# Reading a nanobody interface on a RelE family toxin, swap by swap

One aspartate gives this site its character. It sits on a strand of the target, an acid on a surface otherwise crowded with lysines and arginines, and a binder can answer it with a positive charge. The target is a type II toxin-antitoxin system RelE family toxin from Shinella sp., shown here as a sequence that may be a single domain. The binder is a nanobody.

Target sequence: MKKVIYSKHVLKAFNQMPADDVRRIRSKFLQYASDPASMANNVKRLQGLEYYRLRVGDWRAIFREDGLIVDVIKVARRDTIYKGIPE

Starting nanobody: QVQLQESGGGLVQAGGSLRLSCAASGNTDDIRFTGWYRQAPGKERELVAGIVTDGSTVYADSVKGRFTISRDNAKNTVYLQMNSLKPEDTAVYYCAVRVEVPPNSLSPFAYWGQGTQVTVSS

This is the structural model for those sequences.
Amino acid sequence: MKKVIYSKHVLKAFNQMPADDVRRIRSKFLQYASDPASMANNVKRLQGLEYYRLRVGDWRAIFREDGLIVDVIKVARRDTIYKGIPE
Amino acid sequence: QVQLQESGGGLVQAGGSLRLSCAASGNTDDIRFTGWYRQAPGKERELVAGIVTDGSTVYADSVKGRFTISRDNAKNTVYLQMNSLKPEDTAVYYCAVRVEVPPNSLSPFAYWGQGTQVTVSS
């Protein structure tokens, strides 16, 4: 089972979010880390990048994998998650 | 920017031990994760051990029980103690750090050391 880590920016975003939504996002990342196939409908690779997106309700999380870790770098609402991403 | 200096590699007999050091300098306050990677000739680089800023550690199955990662925050140095070395551990070992990424960027900020050779003879 891979270890899930969260950036400082994600932890700050969690502090601004409803607690139930934070718990759901954390739970879904743990599910992904232990059984990626169970999350196939919620996870997509970002085109042309080595990043993935996890969907949880109206929330989106961008993460990268590195063998033994799942590295979560951004969380936001679906309509703002891609703001400032280079194409 | 973070500069990394690995040391401690060398030639050792199978069953022996080595201790690798990764000294970090520069803007080290943003480091989120430090990992030891290895790359054997003709193979892809693989993460073998890592330590998160909260002190938690990860290990590849091939090194569990033999390798121990640790951190000395006062020296900004991460160590990899390698015991019970096997010829298949022969590789160039790299340390790398992941730093905090700005909120409007997806570019991973990873800094790499130059690598240190570990050779395990039978």

Residues are numbered sequentially along each chain as shown, not by an antibody scheme. Nothing here was measured in a lab: the structures are computed, and each effect was called from how a structure prediction model rated the interface.

The aspartate is the target's Asp71. In the starting model, the nanobody's Arg32 (CDR1) and Arg98 (CDR3) both formed salt bridges with it, and Arg98 also paired with the target's Asp66. Nearby, the binder's Phe33 and Val52 lay against the target's Ile69 and Ile5. Further along CDR3, Glu100 sat by Ser7 and Lys8, where a target loop meets a helix, while Leu106 reached a greasy patch around Tyr51, Ile73 and Ile85.

Each candidate below carries one or more swaps and is compared with the parent sequence, meaning the best design so far. Try to guess each outcome from the chemistry before reading on.

## Arginine 32 to serine, leucine 106 to asparagine

In the parent sequence, Arg32 rested on the target's Ser7 and formed a salt bridge with Asp71. Leu106 packed against Tyr51, Ile73 and Ile85, and its backbone hydrogen-bonded to Tyr51. The modeled complex suggested that this pair of swaps, versus the parent sequence, loosened binding to the target, so the parent was kept. Neither Ser32 nor Asn106 held a lasting contact. A likely reason is that serine has no charge to offer Asp71 and polar asparagine suits a greasy patch poorly, though the two effects can't be separated.

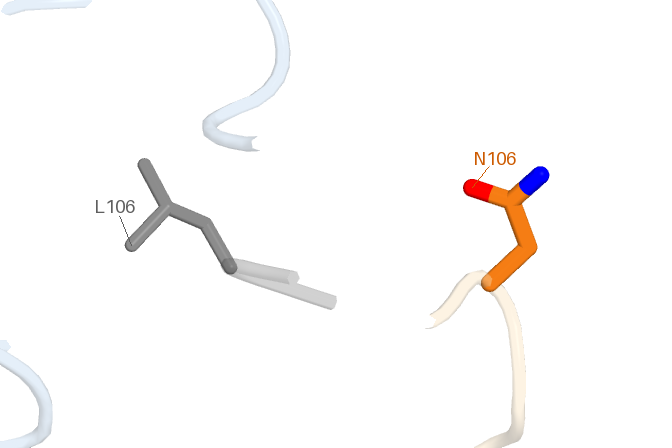
Leucine 106 to asparagine, with the old side chain in gray and the new one in orange, the old binder laid onto the new pose; no target residue, which would be blue, is close enough to be drawn. In every panel, a dashed line is a polar contact in that particular model; the description keeps to bonds found in a majority of the models.

## Serine 56 to leucine, glutamate 100 to serine

Ser56, in CDR2, only grazed the target's Lys3. Glu100 packed on Ser7 and Lys8, and its side chain hydrogen-bonded to the backbone of Lys8. Here's what the two swaps were predicted to do to this binder: they lowered affinity by a large margin, and the parent sequence stayed in place. The model gave no placement reliable enough to read new contacts from. One possible reason is the loss of glutamate's negative charge beside a lysine, but the leucine swap came along too.

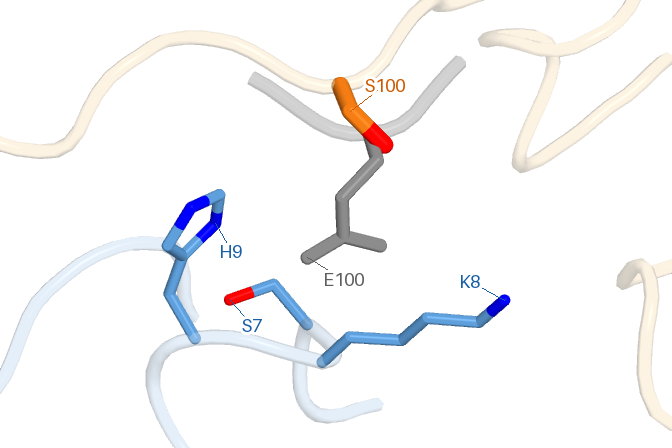
Glutamate 100 to serine, with the target's Ser7, Lys8 and His9.

## Phenylalanine 33 to methionine, proline 103 to arginine

Phe33, in CDR1, packed on the target's Ile69, and Pro103, in CDR3, lay against His9. For this variant, predicted affinity for the target relative to the parent sequence stayed about level, and the parent was retained. Met33 still covered Ile69, while Arg103 made only faint contact with His9 and Lys74. Packing on Asp66 by the binder's Tyr37 and Arg98 also disappeared. Methionine is greasy like phenylalanine, which probably helped it stand in.

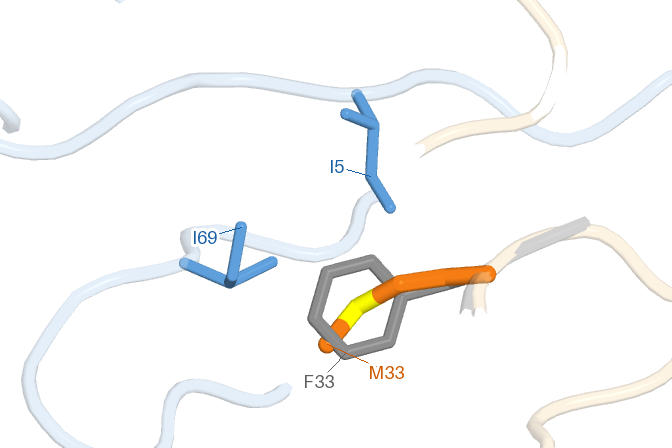
Phenylalanine 33 to methionine, with the target's Ile5 and Ile69.

## Asparagine 104 to glutamate, proline 108 to lysine

Both positions are in CDR3. Asn104 skimmed the target's Gly84 and Ile85, and Pro108 had no lasting contact. The modeled complex suggested that these swaps, versus the parent sequence, did not noticeably change binding to the target, so they weren't carried forward. Glu104 brushed Gly84 alone, and Lys108 found no partner. The backbone hydrogen bond from Leu106 to Tyr51 was lost. With so little contact at either position before or after, a small effect is unsurprising.

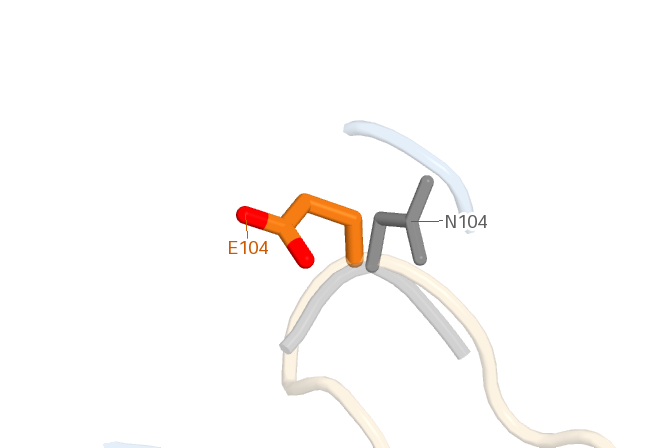
Asparagine 104 to glutamate; no target residue is close enough to be drawn.

## Valine 58 to isoleucine, proline 102 to threonine, leucine 106 to methionine

Val58, in CDR2, packed on the target's Lys3, Leu68 and Ile69. Pro102 touched His9 lightly, and Leu106 held its patch around Tyr51, Ile73 and Ile85. Here's what the three swaps were predicted to do to this binder: they lowered affinity, and the parent sequence remained. Ile58 kept Lys3 and Ile69 but not Leu68, and Thr102 and Met106 had no steady contact. Tyr37 also stopped packing on Asp66. The lost greasy contact at position 106 may have mattered most, but this candidate can't isolate it.

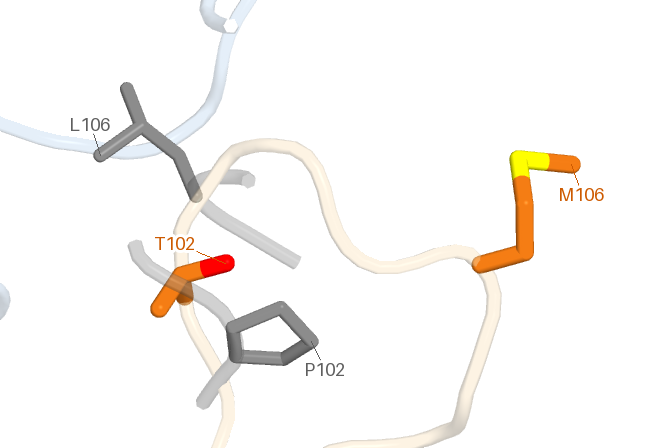
Leucine 106 to methionine and proline 102 to threonine, the old binder laid onto the new pose; no target residue is close enough to be drawn.

## Serine 56 to glutamate, glutamate 100 to threonine, leucine 106 to phenylalanine

Ser56 still only skimmed Lys3, Glu100 held Ser7 and Lys8, and Leu106 packed by Tyr51, Ile73 and Ile85. For this variant, predicted affinity for the target relative to the parent sequence fell sharply, so the parent stood. No trustworthy pose emerged, and the new side chains' contacts can't be described. Threonine, like serine, lacks glutamate's charge, which may have contributed. The phenylalanine can't be judged on its own here.

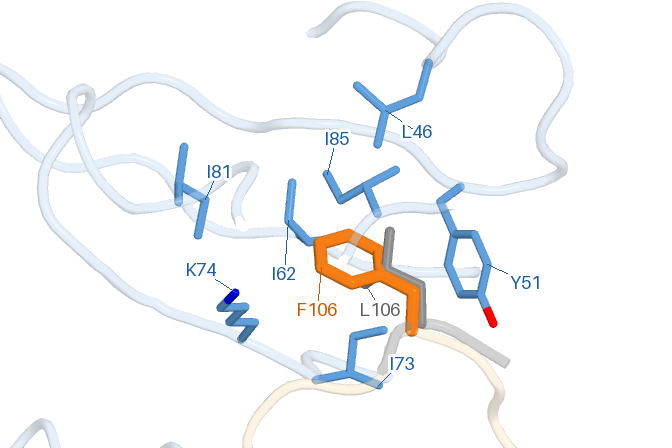
Leucine 106 to phenylalanine, with the target's Leu46, Tyr51, Ile62, Ile73, Lys74, Ile81 and Ile85.

## Valine 52 to tyrosine, glutamate 100 to tyrosine, proline 108 to aspartate

Val52, in CDR2, packed on the target's Ile5. Glu100 kept its contacts with Ser7 and Lys8, and Pro108 touched nothing steadily. The modeled complex suggested that these swaps, versus the parent sequence, greatly loosened binding to the target, and the parent was kept. Again the model couldn't settle on a dependable arrangement. Tyrosine at 100 is uncharged as well as bulky, so the missing negative charge remains a plausible cause, alongside two other changes.

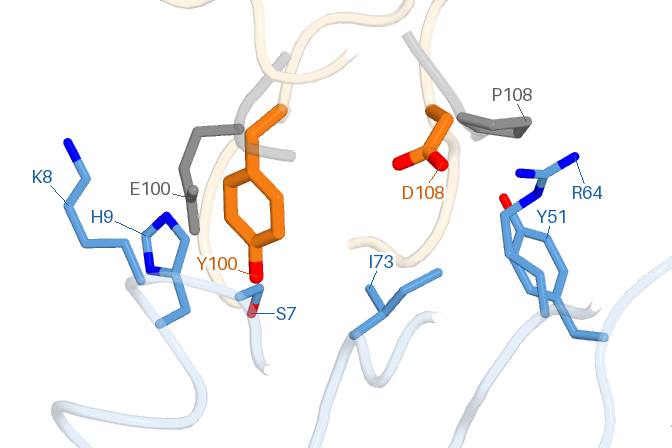
Glutamate 100 to tyrosine and proline 108 to aspartate, with the target's Ser7, Lys8, His9, Tyr51, Arg64 and Ile73.

## Phenylalanine 33 to leucine, valine 101 to leucine

Phe33 lay on the target's Ile69, while Val101, in CDR3, made a backbone hydrogen bond to His9. Here's what the two swaps were predicted to do to this binder: they left affinity about unchanged, and the parent sequence carried on. Leu33 still packed on Ile69. Leu101 kept the backbone hydrogen bond and added packing on Ile73. Elsewhere, the binder's Leu47 gained Ile69 and Arg98 packed on Arg64. Swapping one greasy side chain for another probably preserved the character of both positions.

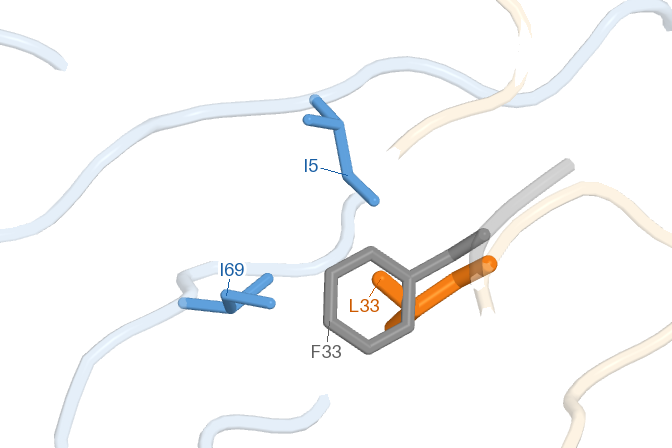
Phenylalanine 33 to leucine, with the target's Ile5 and Ile69.

## Arginine 32 to glycine, arginine 98 to tyrosine, proline 103 to leucine

Arg32 and Arg98 both formed salt bridges with the target's Asp71, and Arg98 formed another with Asp66 despite lying close to the like-charged Arg64. Pro103 packed on His9. For this variant, predicted affinity for the target relative to the parent sequence fell, so the parent was retained. The whole pose shifted. Gly32 touched nothing steadily, and Tyr98 packed on Arg64 instead. Leu103 reached Tyr51, Ile62, Ile73, Lys74 and Ile85, as Leu106 lost its hold on Tyr51. Removing two positive charges that faced acids is the likeliest cause.

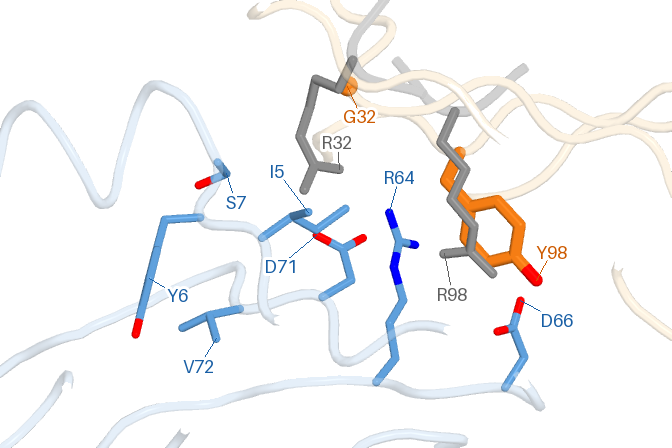
Arginine 98 to tyrosine and arginine 32 to glycine, with the target's Ile5, Tyr6, Ser7, Arg64, Asp66, Asp71 and Val72.

## Aspartate 29 to glycine, arginine 32 to tyrosine, tyrosine 59 to serine

Asp29, in CDR1, barely met the target's Lys8, and Tyr59, beside CDR2, barely met Leu68. Arg32 was the main contact of the three, through Ser7 and Asp71. The modeled complex suggested that these swaps, versus the parent sequence, left binding to the target about the same, and the parent remained. Tyr32 packed on Ile5, Ser7 and Asp71 and hydrogen-bonded to Asp71. Gly29 and Ser59 kept the same light touches. Tyrosine can't carry arginine's charge, but its polar hydroxyl probably made up for some of the loss.

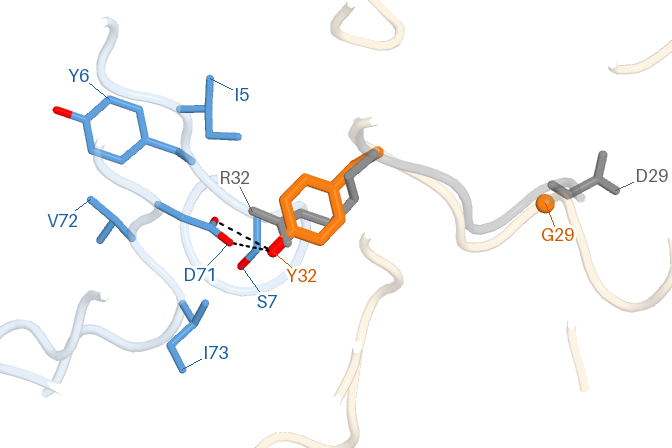
Arginine 32 to tyrosine and aspartate 29 to glycine, with the target's Ile5, Tyr6, Ser7, Asp71, Val72 and Ile73.

## Phenylalanine 33 to leucine, serine 105 to alanine

Phe33 packed on the target's Ile69, and Ser105, in CDR3, came only lightly against Gly84. Here's what the two swaps were predicted to do to this binder: they kept affinity about where it was, so the parent sequence went forward unchanged. Leu33 held Ile69, Ala105 stayed lightly against Gly84, and Leu47 gained packing on Ile69. The contacts were nearly the same as before, in keeping with the level result.

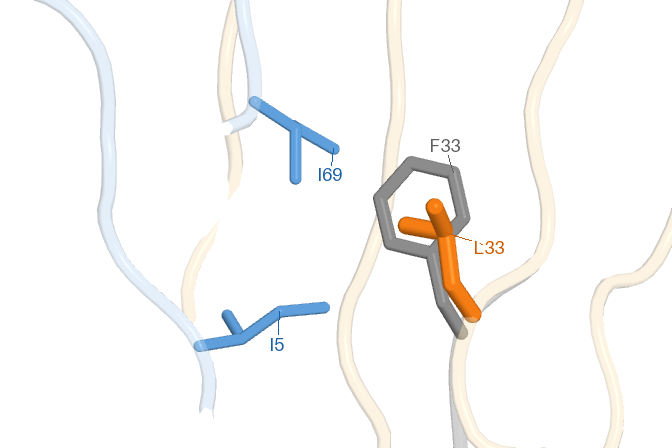
Phenylalanine 33 to leucine, with the target's Ile5 and Ile69.

## Arginine 32 to glutamine, leucine 106 to methionine

Arg32 paired with the target's Asp71 and rested on Ser7. Leu106 packed on Tyr51, Ile73 and Ile85, with its backbone hydrogen-bonded to Tyr51. For this variant, predicted affinity for the target relative to the parent sequence fell, and the parent was kept. Gln32 retained only Ser7. Met106 kept all three packing partners but not the backbone hydrogen bond. Glutamine is polar but uncharged, so losing the salt bridge to Asp71 is a reasonable suspect, though not a proven one.

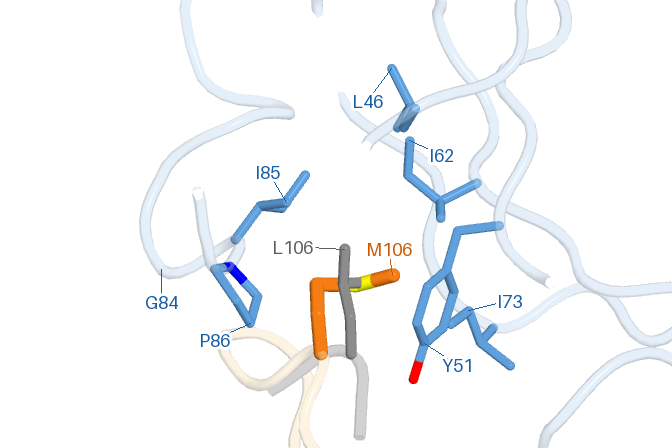
Leucine 106 to methionine, with the target's Leu46, Tyr51, Ile62, Ile73, Gly84, Ile85 and Pro86.

## Valine 52 to glycine, serine 105 to alanine

Val52 covered the target's Ile5, and Ser105 just reached Gly84. The modeled complex suggested that these swaps, versus the parent sequence, loosened binding to the target, so the parent stayed. Gly52 had no lasting contact, while Ala105 gained a backbone hydrogen bond to Tyr51. The same alanine had left the prediction level beside leucine 33, which points to position 52. Glycine has no side chain with which to cover Ile5.

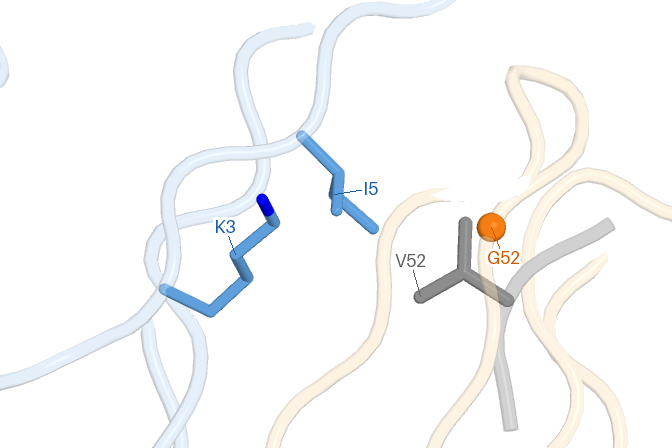
Valine 52 to glycine, with the target's Lys3 and Ile5.

## Arginine 98 to lysine, leucine 106 to tryptophan

Arg98 formed salt bridges with the target's Asp66 and Asp71 but sat near the like-charged Arg64. Leu106 packed on Tyr51, Ile73 and Ile85. Here's what the two swaps were predicted to do to this binder: they raised affinity, and both were carried forward into a new parent sequence. Lys98 kept the Asp66 salt bridge and packed on Ile69. Trp106 packed on Leu46, Tyr51, Ile62, Lys74, Tyr82, Gly84, Ile85 and Pro86, kept the backbone hydrogen bond to Tyr51, and hydrogen-bonded through its side chain to the backbone of Lys83. Tryptophan's large aromatic surface probably helped, but the lysine may share the credit.

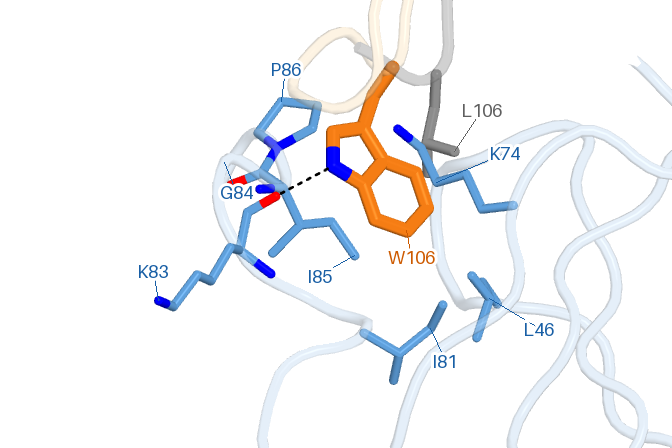
Leucine 106 to tryptophan, with the target's Leu46, Lys74, Ile81, Lys83, Gly84, Ile85 and Pro86.

## Proline 103 to glycine, serine 105 to threonine

In the new parent, Pro103 packed on the target's His9, and the backbones of both Pro103 and Ser105 hydrogen-bonded to Lys74. For this variant, predicted affinity for the target relative to the parent sequence fell, and the parent held its place. Neither Gly103 nor Thr105 kept a steady contact. Glycine has no side chain to lay against His9, which may explain part of the drop.

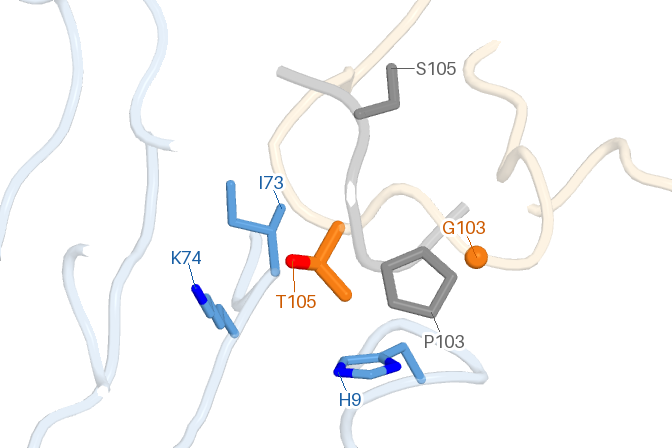
Proline 103 to glycine and serine 105 to threonine, the old binder laid onto the new pose, with the target's His9, Ile73 and Lys74.

## Serine 56 to glutamine, glutamate 100 to leucine

Ser56 now hydrogen-bonded to the target's Lys3, and Glu100 packed on Lys8 while its side chain hydrogen-bonded to that residue's backbone. The modeled complex suggested that these swaps, versus the parent sequence, loosened binding to the target by a wide margin, so the parent was retained. The prediction was too uncertain to assign new contacts. Leucine is greasy and uncharged, a poor match for glutamate's role beside Lys8, though glutamine 56 can't be ruled out as a contributor.

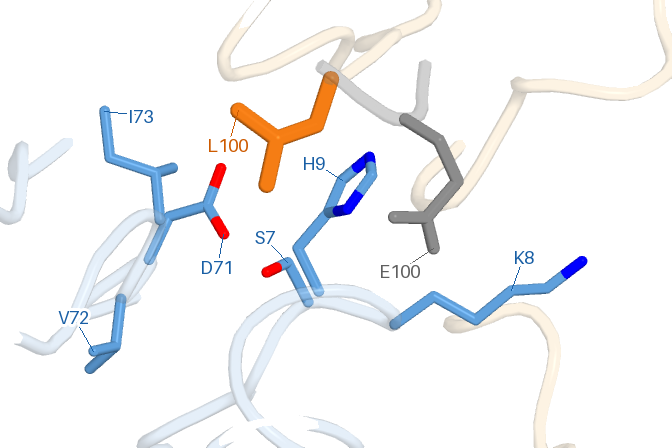
Glutamate 100 to leucine, with the target's Ser7, Lys8, His9, Asp71, Val72 and Ile73.

## Asparagine 104 to aspartate, proline 108 to lysine, alanine 110 to aspartate

Asn104 lightly met the target's Lys74, Lys83 and Gly84. Pro108 did the same with Tyr51 and Arg64, and Ala110, near the end of CDR3, had no steady contact. Here's what the three swaps were predicted to do to this binder: they raised affinity, and all three entered the parent sequence. Lys108 formed a salt bridge with Glu50 and Asp110 formed one with Arg64, while Asp104 kept its predecessor's light contacts. The hydrogen bonds from Ser56 to Lys3 and from Trp106's backbone to Tyr51 were lost. Two new pairings of opposite charge are the likely gain, though no single swap can be credited.

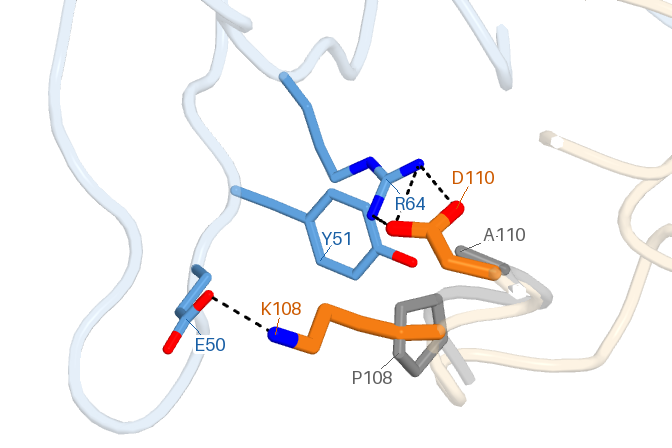
Proline 108 to lysine and alanine 110 to aspartate, with the target's Glu50, Tyr51 and Arg64.

## Threonine 53 to aspartate, valine 101 to glutamine

Thr53, in CDR2, touched nothing steadily, and Val101 made slight contact with the target's Ile73 and Lys74. For this variant, predicted affinity for the target relative to the parent sequence rose, and both swaps were carried forward. Gln101 hydrogen-bonded to Tyr51, while Asp53 still had no steady partner. Glu100 regained Ser7 and added hydrogen bonds to His9, and Ser107 lost its backbone hydrogen bond to Tyr51. Glutamine's polar side chain offers a plausible reason, but aspartate 53 can't be excluded.

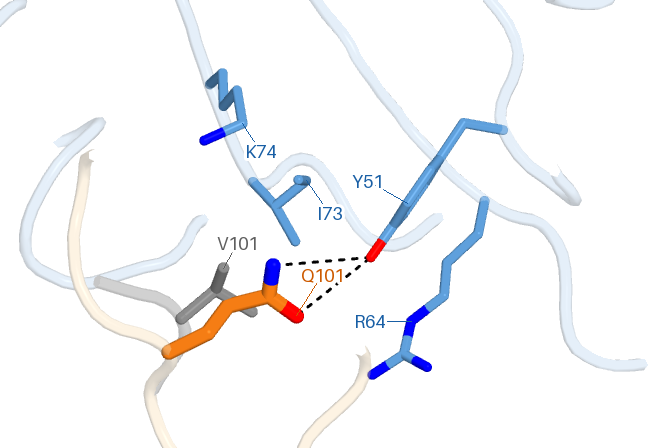
Valine 101 to glutamine, with the target's Tyr51, Arg64, Ile73 and Lys74.

## Phenylalanine 33 to isoleucine, proline 103 to leucine

Phe33 now packed on both Ile5 and Ile69 of the target. Pro103 lay on His9, with its backbone hydrogen-bonded to Lys74. The modeled complex suggested that these swaps, versus the parent sequence, loosened binding to the target, so the parent was kept. Ile33 held the same two isoleucines, and Leu103 kept its contacts and added a backbone hydrogen bond to His9. Val52 lost its packing on Lys3, and Ala60 lost Leu68. These contacts don't clearly explain the drop.

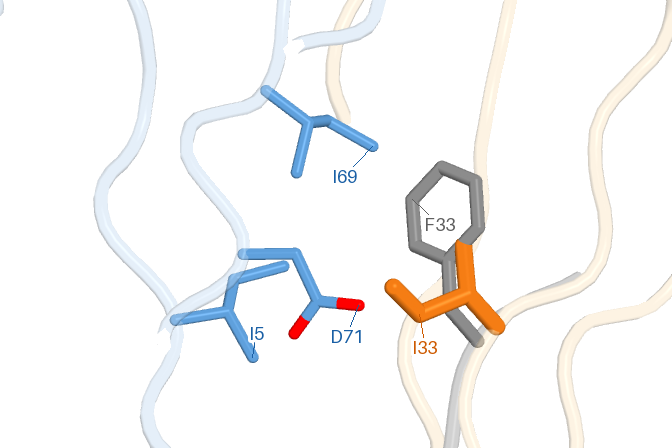
Phenylalanine 33 to isoleucine, with the target's Ile5, Ile69 and Asp71.

## The overall best design

The best design was therefore the parent sequence that entered that last comparison. It differs from the start by aspartate 53, lysine 98, glutamine 101, aspartate 104, tryptophan 106, lysine 108 and aspartate 110, and its predicted affinity is far higher than the starting design's.

Final nanobody: QVQLQESGGGLVQAGGSLRLSCAASGNTDDIRFTGWYRQAPGKERELVAGIVDDGSTVYADSVKGRFTISRDNAKNTVYLQMNSLKPEDTAVYYCAVKVEQPPDSWSKFDYWGQGTQVTVSS

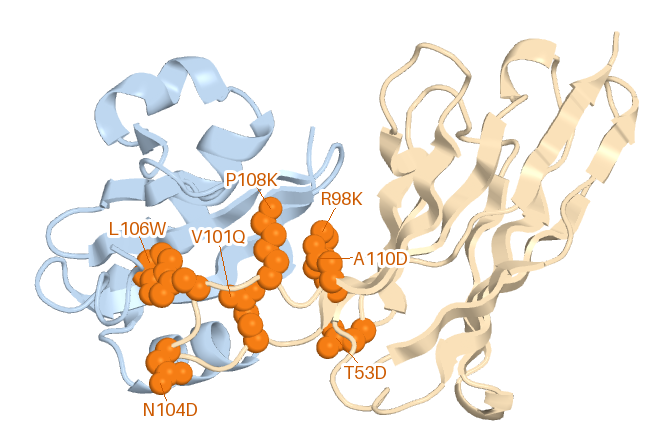
The whole final complex, target in pale blue and binder in pale orange, with the side chains that differ from the start shown as orange spheres.

## What this target wants from a binder

The predictions favor matching charge with charge. The target's Asp66 and Asp71 call for positive or hydrogen-bonding side chains at binder positions 98 and 32. Lysine 98 was part of an improved pair, and arginine 32 stayed throughout. Tyrosine 32, which still hydrogen-bonded to Asp71, appeared in a level candidate, whereas serine, glycine and glutamine there all came in weaker ones, always with other swaps. Around Glu50 and Arg64, lysine 108 and aspartate 110 supply the opposite charges.

Glutamate 100 looks like the position to leave alone. Serine, threonine, tyrosine and leucine each accompanied a large predicted loss. Other swaps were always present, but this was the one position changed in all four candidates.

The greasy surfaces want to be covered. Position 106 faces a patch that includes Leu46, Tyr51, Ile62, Ile85 and Pro86, and a broad aromatic tryptophan appears to suit it. Asparagine and methionine came with weaker predictions, and phenylalanine was never tested apart from a change at 100. Position 52 needs a side chain over Ile5, so glycine is best avoided. Position 33 accepted methionine and leucine in place of phenylalanine, while isoleucine remains unresolved.

Proline 103 is a sensible default beside His9. Arginine there was tolerated in one pair, but glycine and leucine appeared only in weaker candidates. Glutamine 101 is worth keeping for its predicted hydrogen bond to Tyr51, with the reservation that it arrived together with aspartate 53.